# Substitutions in a nanobody designed against thioredoxin

The target is a thioredoxin from Bacteroidia, possibly a single domain of it.

Target sequence: MLYTNLNHIESAEEYARILNENENVTIICGRMGPLCIPVYRIAEELEQKYSHVKIYDMEYDNPESYFFHALPEVQNLMEIPFTIYYKNGEVVKATAGLQTKNQIIAILDKEFAAPVNA

Starting nanobody, numbered sequentially like the target: QVQLVESGGGLVQAGGSLRLACIASGRTISPMPVAWFRQAPGKEREFVAAISGEDGKTYYGESVKGRFTISRDNAKNTVYLQMNRLKPEDTAVYFCAAFVGPVRLIRREEYYTFWGQGTQVTVSS

Computed backbone of the complex, before any changes:
Amino acid sequence: MLYTNLNHIESAEEYARILNENENVTIICGRMGPLCIPVYRIAEELEQKYSHVKIYDMEYDNPESYFFHALPEVQNLMEIPFTIYYKNGEVVKATAGLQTKNQIIAILDKEFAAPVNA
Amino acid sequence: QVQLVESGGGLVQAGGSLRLACIASGRTISPMPVAWFRQAPGKEREFVAAISGEDGKTYYGESVKGRFTISRDNAKNTVYLQMNRLKPEDTAVYFCAAFVGPVRLIRREEYYTFWGQGTQVTVSS
Repeated sequence: MLYTNLNHIESAEEYARILNENENVTIICGRMGPLCIPVYRIAEELEQKYSHVKIYDMEYDNPESYFFHALPEVQNLMEIPFTIYYKNGEVVKATAGLQTKNQIIAILDKEFAAPVNA
Repeated sequence: QVQLVESGGGLVQAGGSLRLACIASGRTISPMPVAWFRQAPGKEREFVAAISGEDGKTYYGESVKGRFTISRDNAKNTVYLQMNRLKPEDTAVYFCAAFVGPVRLIRREEYYTFWGQGTQVTVSS
């Protein structure tokens, strides 16, 4: 169980629905440990600034998270959390372990640029 | 938690027919896209056919369109591939696969996370 203010994914079917319905998605898979908590806090802050990105978490030990282990981008996962960035349902970036706020911002800006007024 | 087992492979003469079954266990596959891929020796694995979970829409590789038909029986948690007018170039190991993800990726083998062990289909001339 993750004690965060992020939206939670609890099933494989919910994961599929979110990726079908949303263009820009970030999912953080982890636990409530010292390596994961700073990443959740950064994501909670950035969610307010990146309204065009849907940010979710999912508990690493949830039996329904089995498909994360099968993703090729995380096959060599050494540390949780792993943070996966999806554009139109495709993985465009994945990271493992602790990230800084600036590292996450750089990825969000590169992969999920805000719409430009014409 | 999803296990897929293929059956129905074998040896058949060119022009003949064969029906493959992909039997799933552990979890219902009715909401999942399910696909068949095949790999001949020394070649890359290629997309054959797929069926979506919700609306049952079917998708075919160009080399099998009009000859192969994919179908789903949700009561048996099984997906079938009917292969007609078989040619020697259809000789391959056929794999059943499924994934949890958006349907628009249904042709992309890299997104399939559950795989069967494969069944050999050999078409003699």

Every structure and outcome described here is a model prediction, not an experimental result.

## Arg27Leu

The starting nanobody serves as the template, the best design so far. It has no reliable pose on the target, so its CDR1 residue Arg27 has no assignable partners. The bottom line on Arg27Leu is poorer predicted binding. The mutant, with a hydrophobic side chain replacing a charged one, also lacks a pose.

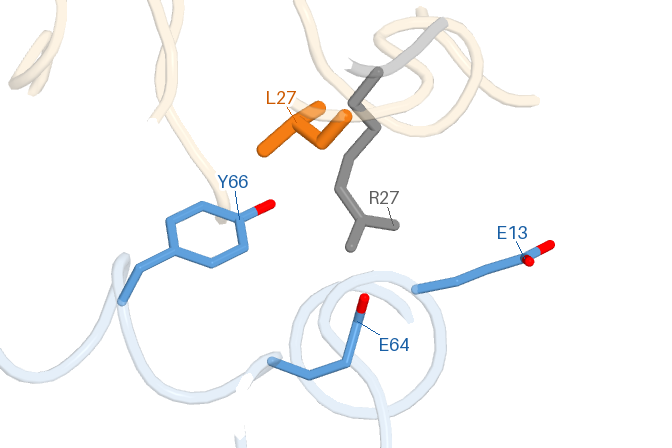
Arg27Leu near target Glu13, Glu64 and Tyr66, with the old side chain gray, the new one orange and target residues blue. In every panel, a dashed line is a polar contact in that particular model; a bond that most other predictions lack is treated as absent in the text.

## Leu105Asn

This substitution places a polar amide at CDR3 residue Leu105, whose contacts are unknown. Versus the template, Leu105Asn is predicted to bind worse. Its placement stays uncertain, leaving the loss unexplained.

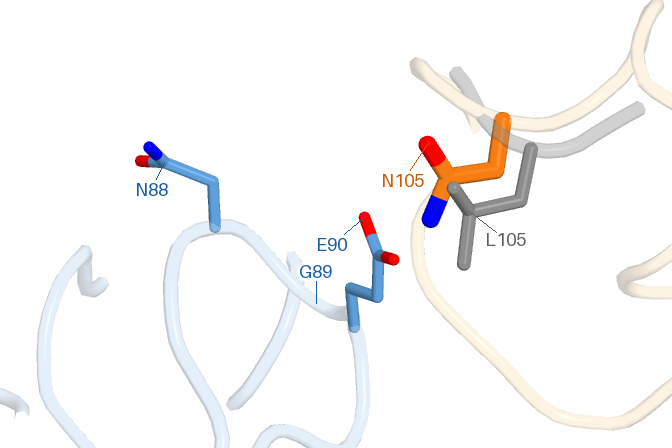
Leu105Asn with target Asn88, Gly89 and Glu90.

## Pro31Arg

Pro31, also without known partners, constrains the CDR1 backbone. Pro31Arg, when placed in the template, shifts predicted binding unfavorably. No dependable pose emerges to show whether bulk, charge or flexibility is responsible.

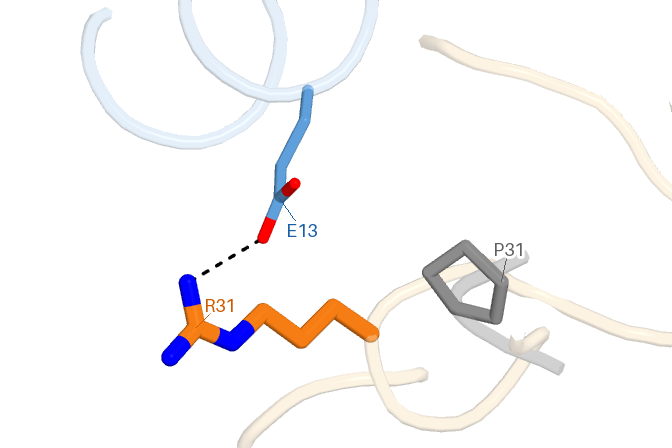
Pro31Arg with target Glu13.

## Thr113Asp

Consider Thr113Asp, which adds negative charge at a CDR3 position with no established contacts. Relative to the template, predicted affinity is lowered. The complex remains too uncertain to suggest why.

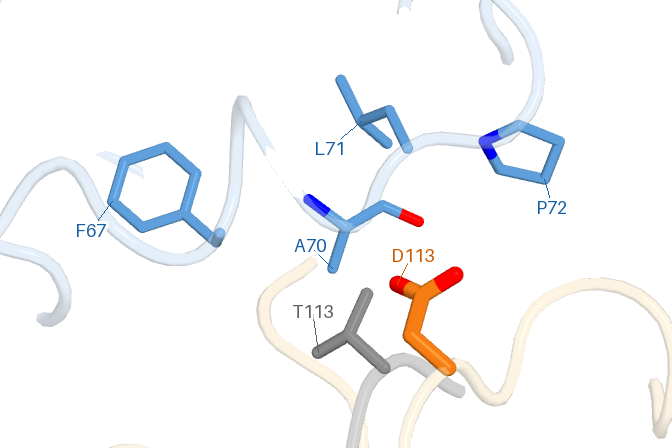
Thr113Asp with target Phe67, Ala70, Leu71 and Pro72.

## Phe114Gln

Phe114, likewise unplaced in CDR3, trades its aromatic ring for an amide. The Phe114Gln change hurts predicted binding. The mutant finds no settled pose, although the loss of hydrophobic surface may matter.

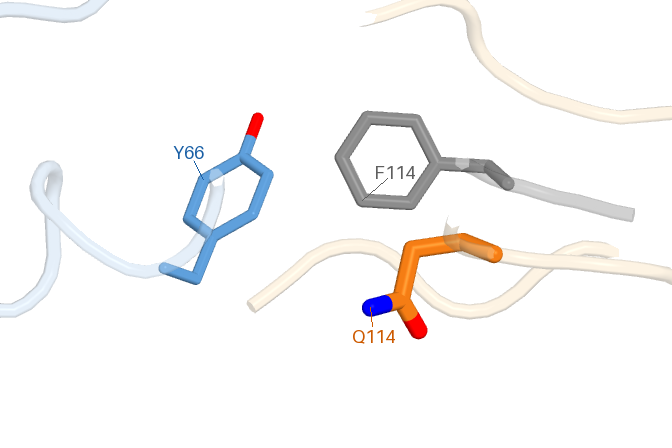
Phe114Gln with target Tyr66.

## Tyr111Lys

Tyr111 in CDR3 has no defined partners in the template, which is still the starting sequence. For Tyr111Lys, the bottom line is improved predicted binding. A reliable pose appears, in which Lys111 lies against target Glu90 and forms a salt bridge with it. Pairing with this acidic strand residue plausibly anchors the loop. The mutant becomes the template.

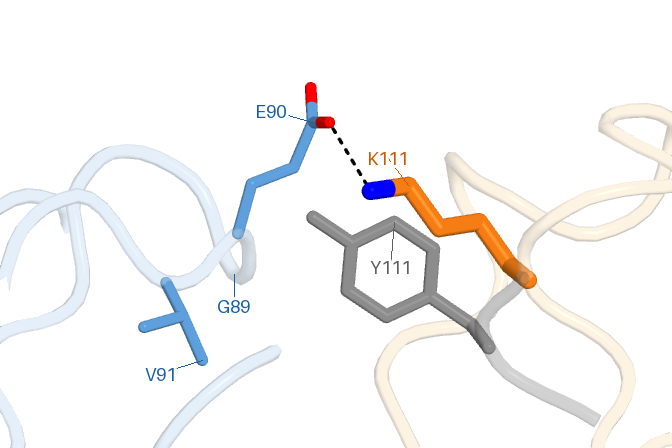
Tyr111Lys with target Gly89, Glu90 and Val91.

## Val103Thr, Thr113Ile and Phe114Ile

In the template's CDR3, Val103 hydrogen-bonds through its backbone to target Asn20, Thr113 grazes target Ala70, and Phe114 rests against target Tyr66 and Ala70. Versus the template, the triple mutant is expected to bind worse. The pose becomes unreliable. Isoleucine may cover Tyr66 less well than a flat ring does, but the substitutions cannot be separated.

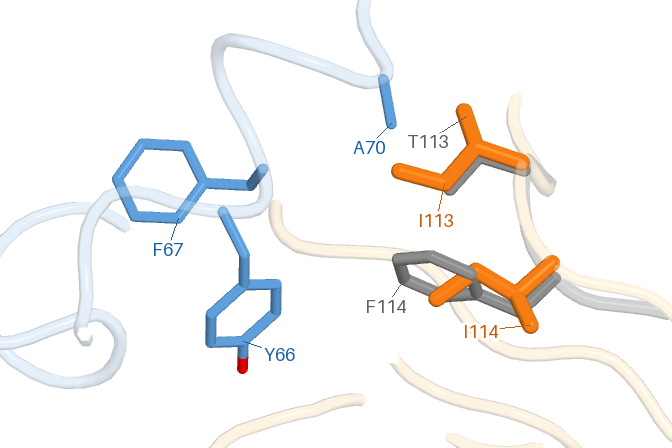
Thr113Ile and Phe114Ile with target Tyr66, Phe67 and Ala70.

## Pro102Arg

Pro102 in CDR3 nestles against target Leu19, Asn20 and Gly89, where a helix adjoins a loop. Placed in the template, Pro102Arg shifts predicted binding very unfavorably. The mutant loses its defined pose, probably because a long, charged side chain cannot fit this confined spot.

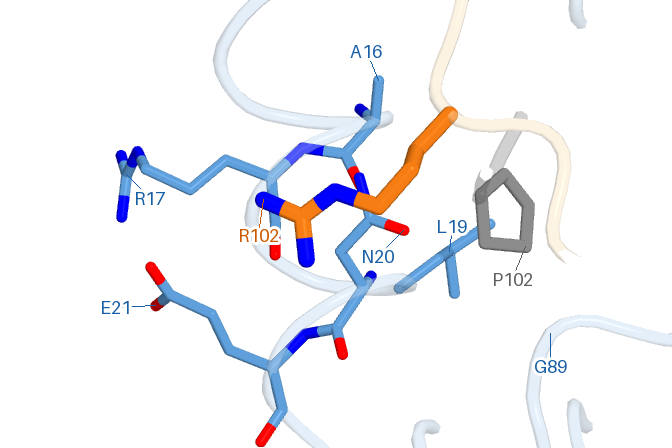
Pro102Arg, laid onto the earlier design's pose, with target Ala16, Arg17, Leu19, Asn20, Glu21 and Gly89.

## Gly101Ser

Consider Gly101Ser, at a CDR3 residue that only brushes target Ala16. Predicted affinity falls far below the template's. No trustworthy pose remains. Even a small side chain may crowd the helix, or the loop may need backbone angles that suit glycine.

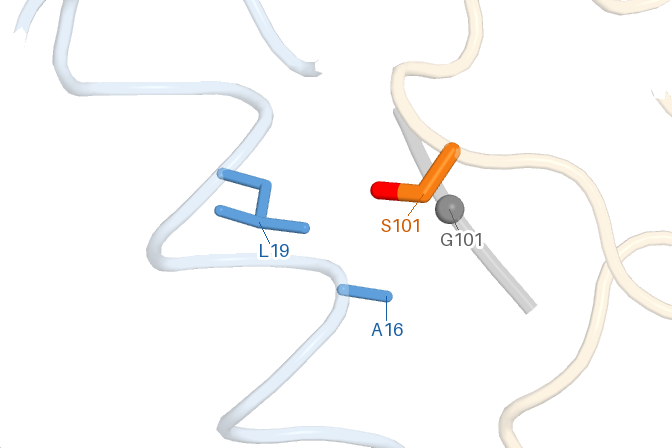
Gly101Ser with target Ala16 and Leu19.

## Pro102Ala

Here alanine replaces the CDR3 proline that contacts target Leu19, Asn20 and Gly89. The Pro102Ala change greatly helps predicted binding. Ala102 keeps only the contact with Leu19, so added contact at this position is not the explanation. Given the arginine result, a small side chain and a freer backbone probably let the loop seat better. This mutant is the new template.

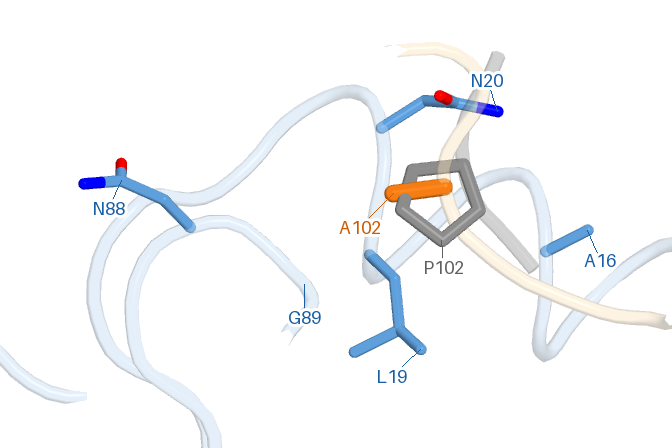
Pro102Ala with target Ala16, Leu19, Asn20, Asn88 and Gly89.

## Arg27His, Val100Pro and Gly101Leu

Binder Arg27 now hydrogen-bonds to the backbone of target Pro63, pairs with Glu64 and leans on Tyr66. In CDR3, Val100 sits among target Ala12, Tyr15, Tyr66 and Phe67, while Gly101 skims Tyr15, Ala16, Leu19 and Asn20. The bottom line is much poorer predicted binding. The pose is no longer credible. Leucine at 101 is a likely contributor, since serine alone was damaging there, but histidine's shorter reach and proline's rigidity may also count.

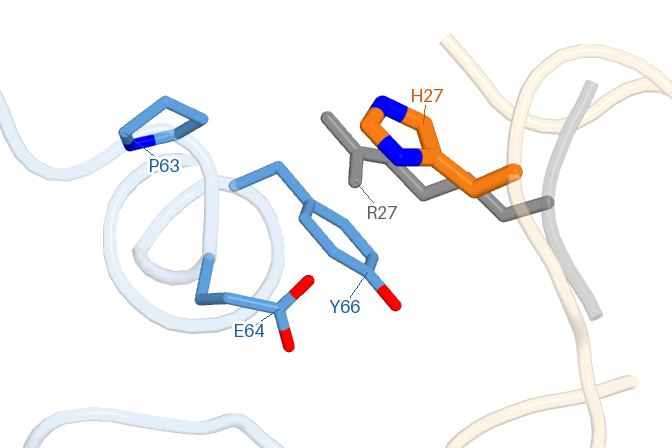
Arg27His with target Pro63, Glu64 and Tyr66.

## Glu54Gly, Val100Ile and Phe114Tyr

Glu54 in CDR2 lies near the similarly charged target Glu13. Binder Val100 occupies the hydrophobic patch of target Ala12, Tyr15, Tyr66 and Phe67, and Phe114 covers Tyr66 and Ala70. Versus the template, this mutant is predicted to bind worse. Gly54 makes no lasting contact, Ile100 keeps valine's partners, and Tyr114 retains Tyr66 but loses Ala70. That loss, crowding at 100 or a looser CDR2 could outweigh any relief of repulsion.

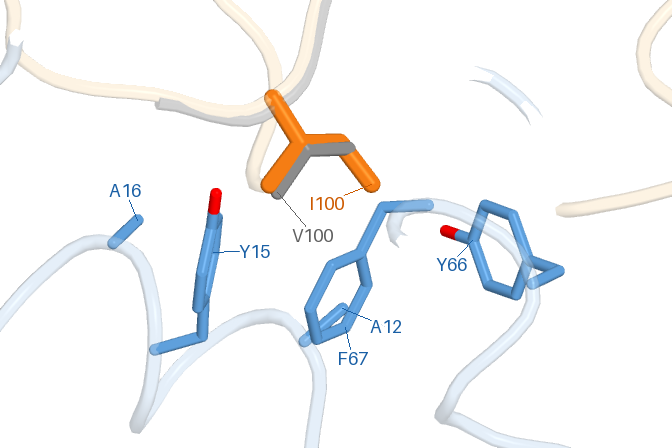
Val100Ile with target Ala12, Tyr15, Ala16, Tyr66 and Phe67.

## Glu54Ile

This substitution exchanges the CDR2 acid near target Glu13 for a branched hydrophobic residue. Placed in the template, Glu54Ile leaves predicted binding about where it was. Ile54 meets target Ala16 and Asn20, and binder Arg27 gains packing against target Pro63. These seemingly useful contacts do not explain the flat result. The template keeps Glu54.

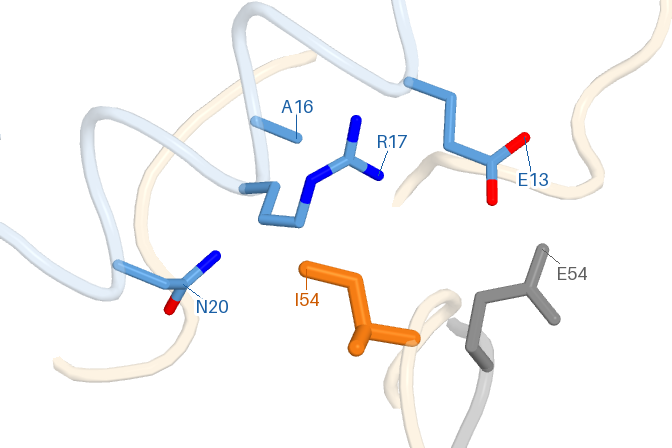
Glu54Ile with target Glu13, Ala16, Arg17 and Asn20.

## Pro31Asn, Ala102Tyr and Thr113Tyr

Consider these substitutions together, at binder residues touching target Glu13, Leu19 and Ala70, respectively. Relative to the template, predicted affinity is sharply lowered. The mutant cannot be placed with confidence. Tyrosine at 102 may be too bulky, as arginine appeared to be, though the other substitutions could share responsibility.

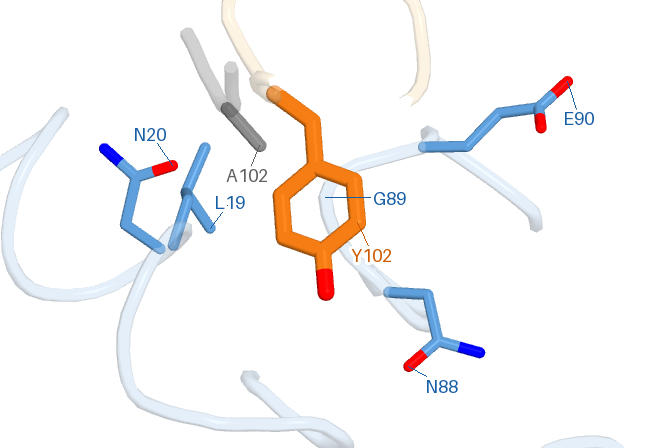
Ala102Tyr, laid onto the earlier design's pose, with target Leu19, Asn20, Asn88, Gly89 and Glu90.

## Arg104Lys, Arg108Lys and Phe114Ile

In CDR3, Arg104 hydrogen-bonds to the backbone of target Leu19, Asn20 and Asn88 and lies along Asn88. Binder Arg108 forms a salt bridge with target Glu90, and Phe114 contacts target Tyr66 and Ala70. The combined change badly hurts predicted binding.

Lys104 still touches Asn88 but loses the hydrogen bonds, and Ile114 has no persistent partner. Lys108 preserves the salt bridge, while binder Leu105 gains contact with target Gly89. Retaining charge thus seems insufficient: arginine's branched array of hydrogen-bond donors at 104, the ring at 114, or both probably matter.

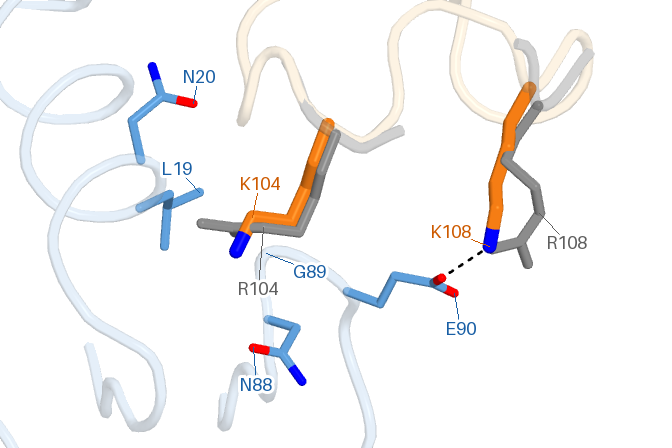
Arg104Lys and Arg108Lys with target Leu19, Asn20, Asn88, Gly89 and Glu90.

## Thr28Ser, Pro33Asn and Glu54Ile

Thr28 and Pro33 in CDR1 make no steady contact with the target, and CDR2's Glu54 faces target Glu13. The bottom line on this mutant is greatly improved predicted binding, and all its substitutions are carried forward.

Ser28 just reaches target Tyr66, Asn33 remains without a partner, and Ile54 lies across target Ala16, Arg17 and Asn20. Elsewhere, binder Pro31 gains target Ala12, the Gly101 backbone hydrogen-bonds to target Asn20, and Leu105 meets target Gly89. Binder Arg27 loses its salt bridge with target Glu64. Since Glu54Ile alone was neutral, the gain seems to need at least one CDR1 substitution, perhaps through a reshaped loop that seats the nanobody better.

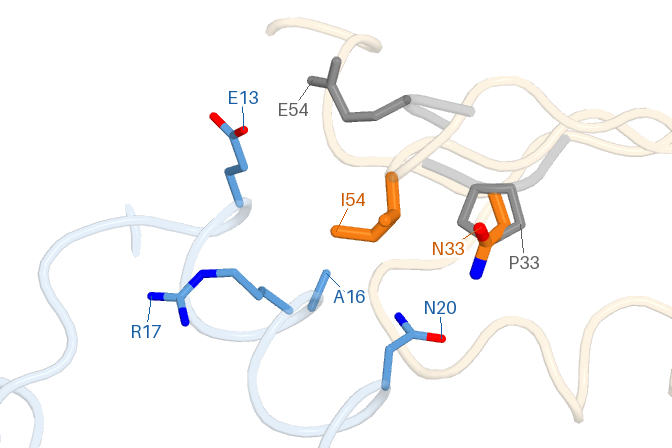
Glu54Ile and Pro33Asn with target Glu13, Ala16, Arg17 and Asn20.

## The final design

The best design combines Thr28Ser, Pro33Asn, Glu54Ile, Pro102Ala and Tyr111Lys. It has a confidently modelled interface and is predicted to bind far better than the starting nanobody.

Final sequence: QVQLVESGGGLVQAGGSLRLACIASGRSISPMNVAWFRQAPGKEREFVAAISGIDGKTYYGESVKGRFTISRDNAKNTVYLQMNRLKPEDTAVYFCAAFVGAVRLIRREEKYTFWGQGTQVTVSS

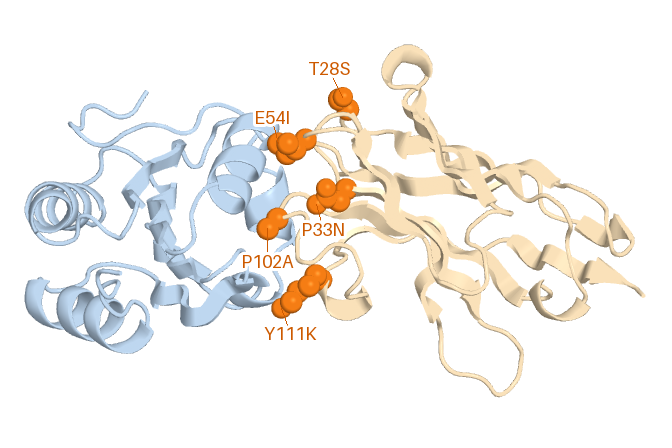
The final complex, with the target pale blue, the binder pale orange and side chains that differ from the start as orange spheres.

## What this target wants from a binder

The predictions favor a CDR3 that fits closely against the target helix spanning Ala12 to Asn20. Glycine at binder position 101 and alanine at 102 suit this approach, with the backbones of 101 and 103 hydrogen-bonding to target Asn20. Bulk at 102, or even serine at 101, is best avoided.

Around target Tyr66, they favor hydrophobic cover from binder Val100 and Phe114, supported by Met32, Arg27 and framework Val2. Every mutant replacing Val100 or Phe114 fares worse, though mostly with other substitutions present.

At target Glu90, they favor positive charge, supplied by binder Lys111 and Arg108 beside the hydrophobic Leu105. Arginine appears preferable to lysine at 104, where it reaches the backbone of target Asn88. Finally, isoleucine at binder position 54 suits the helix surface, but its predicted benefit appears only alongside the CDR1 substitutions.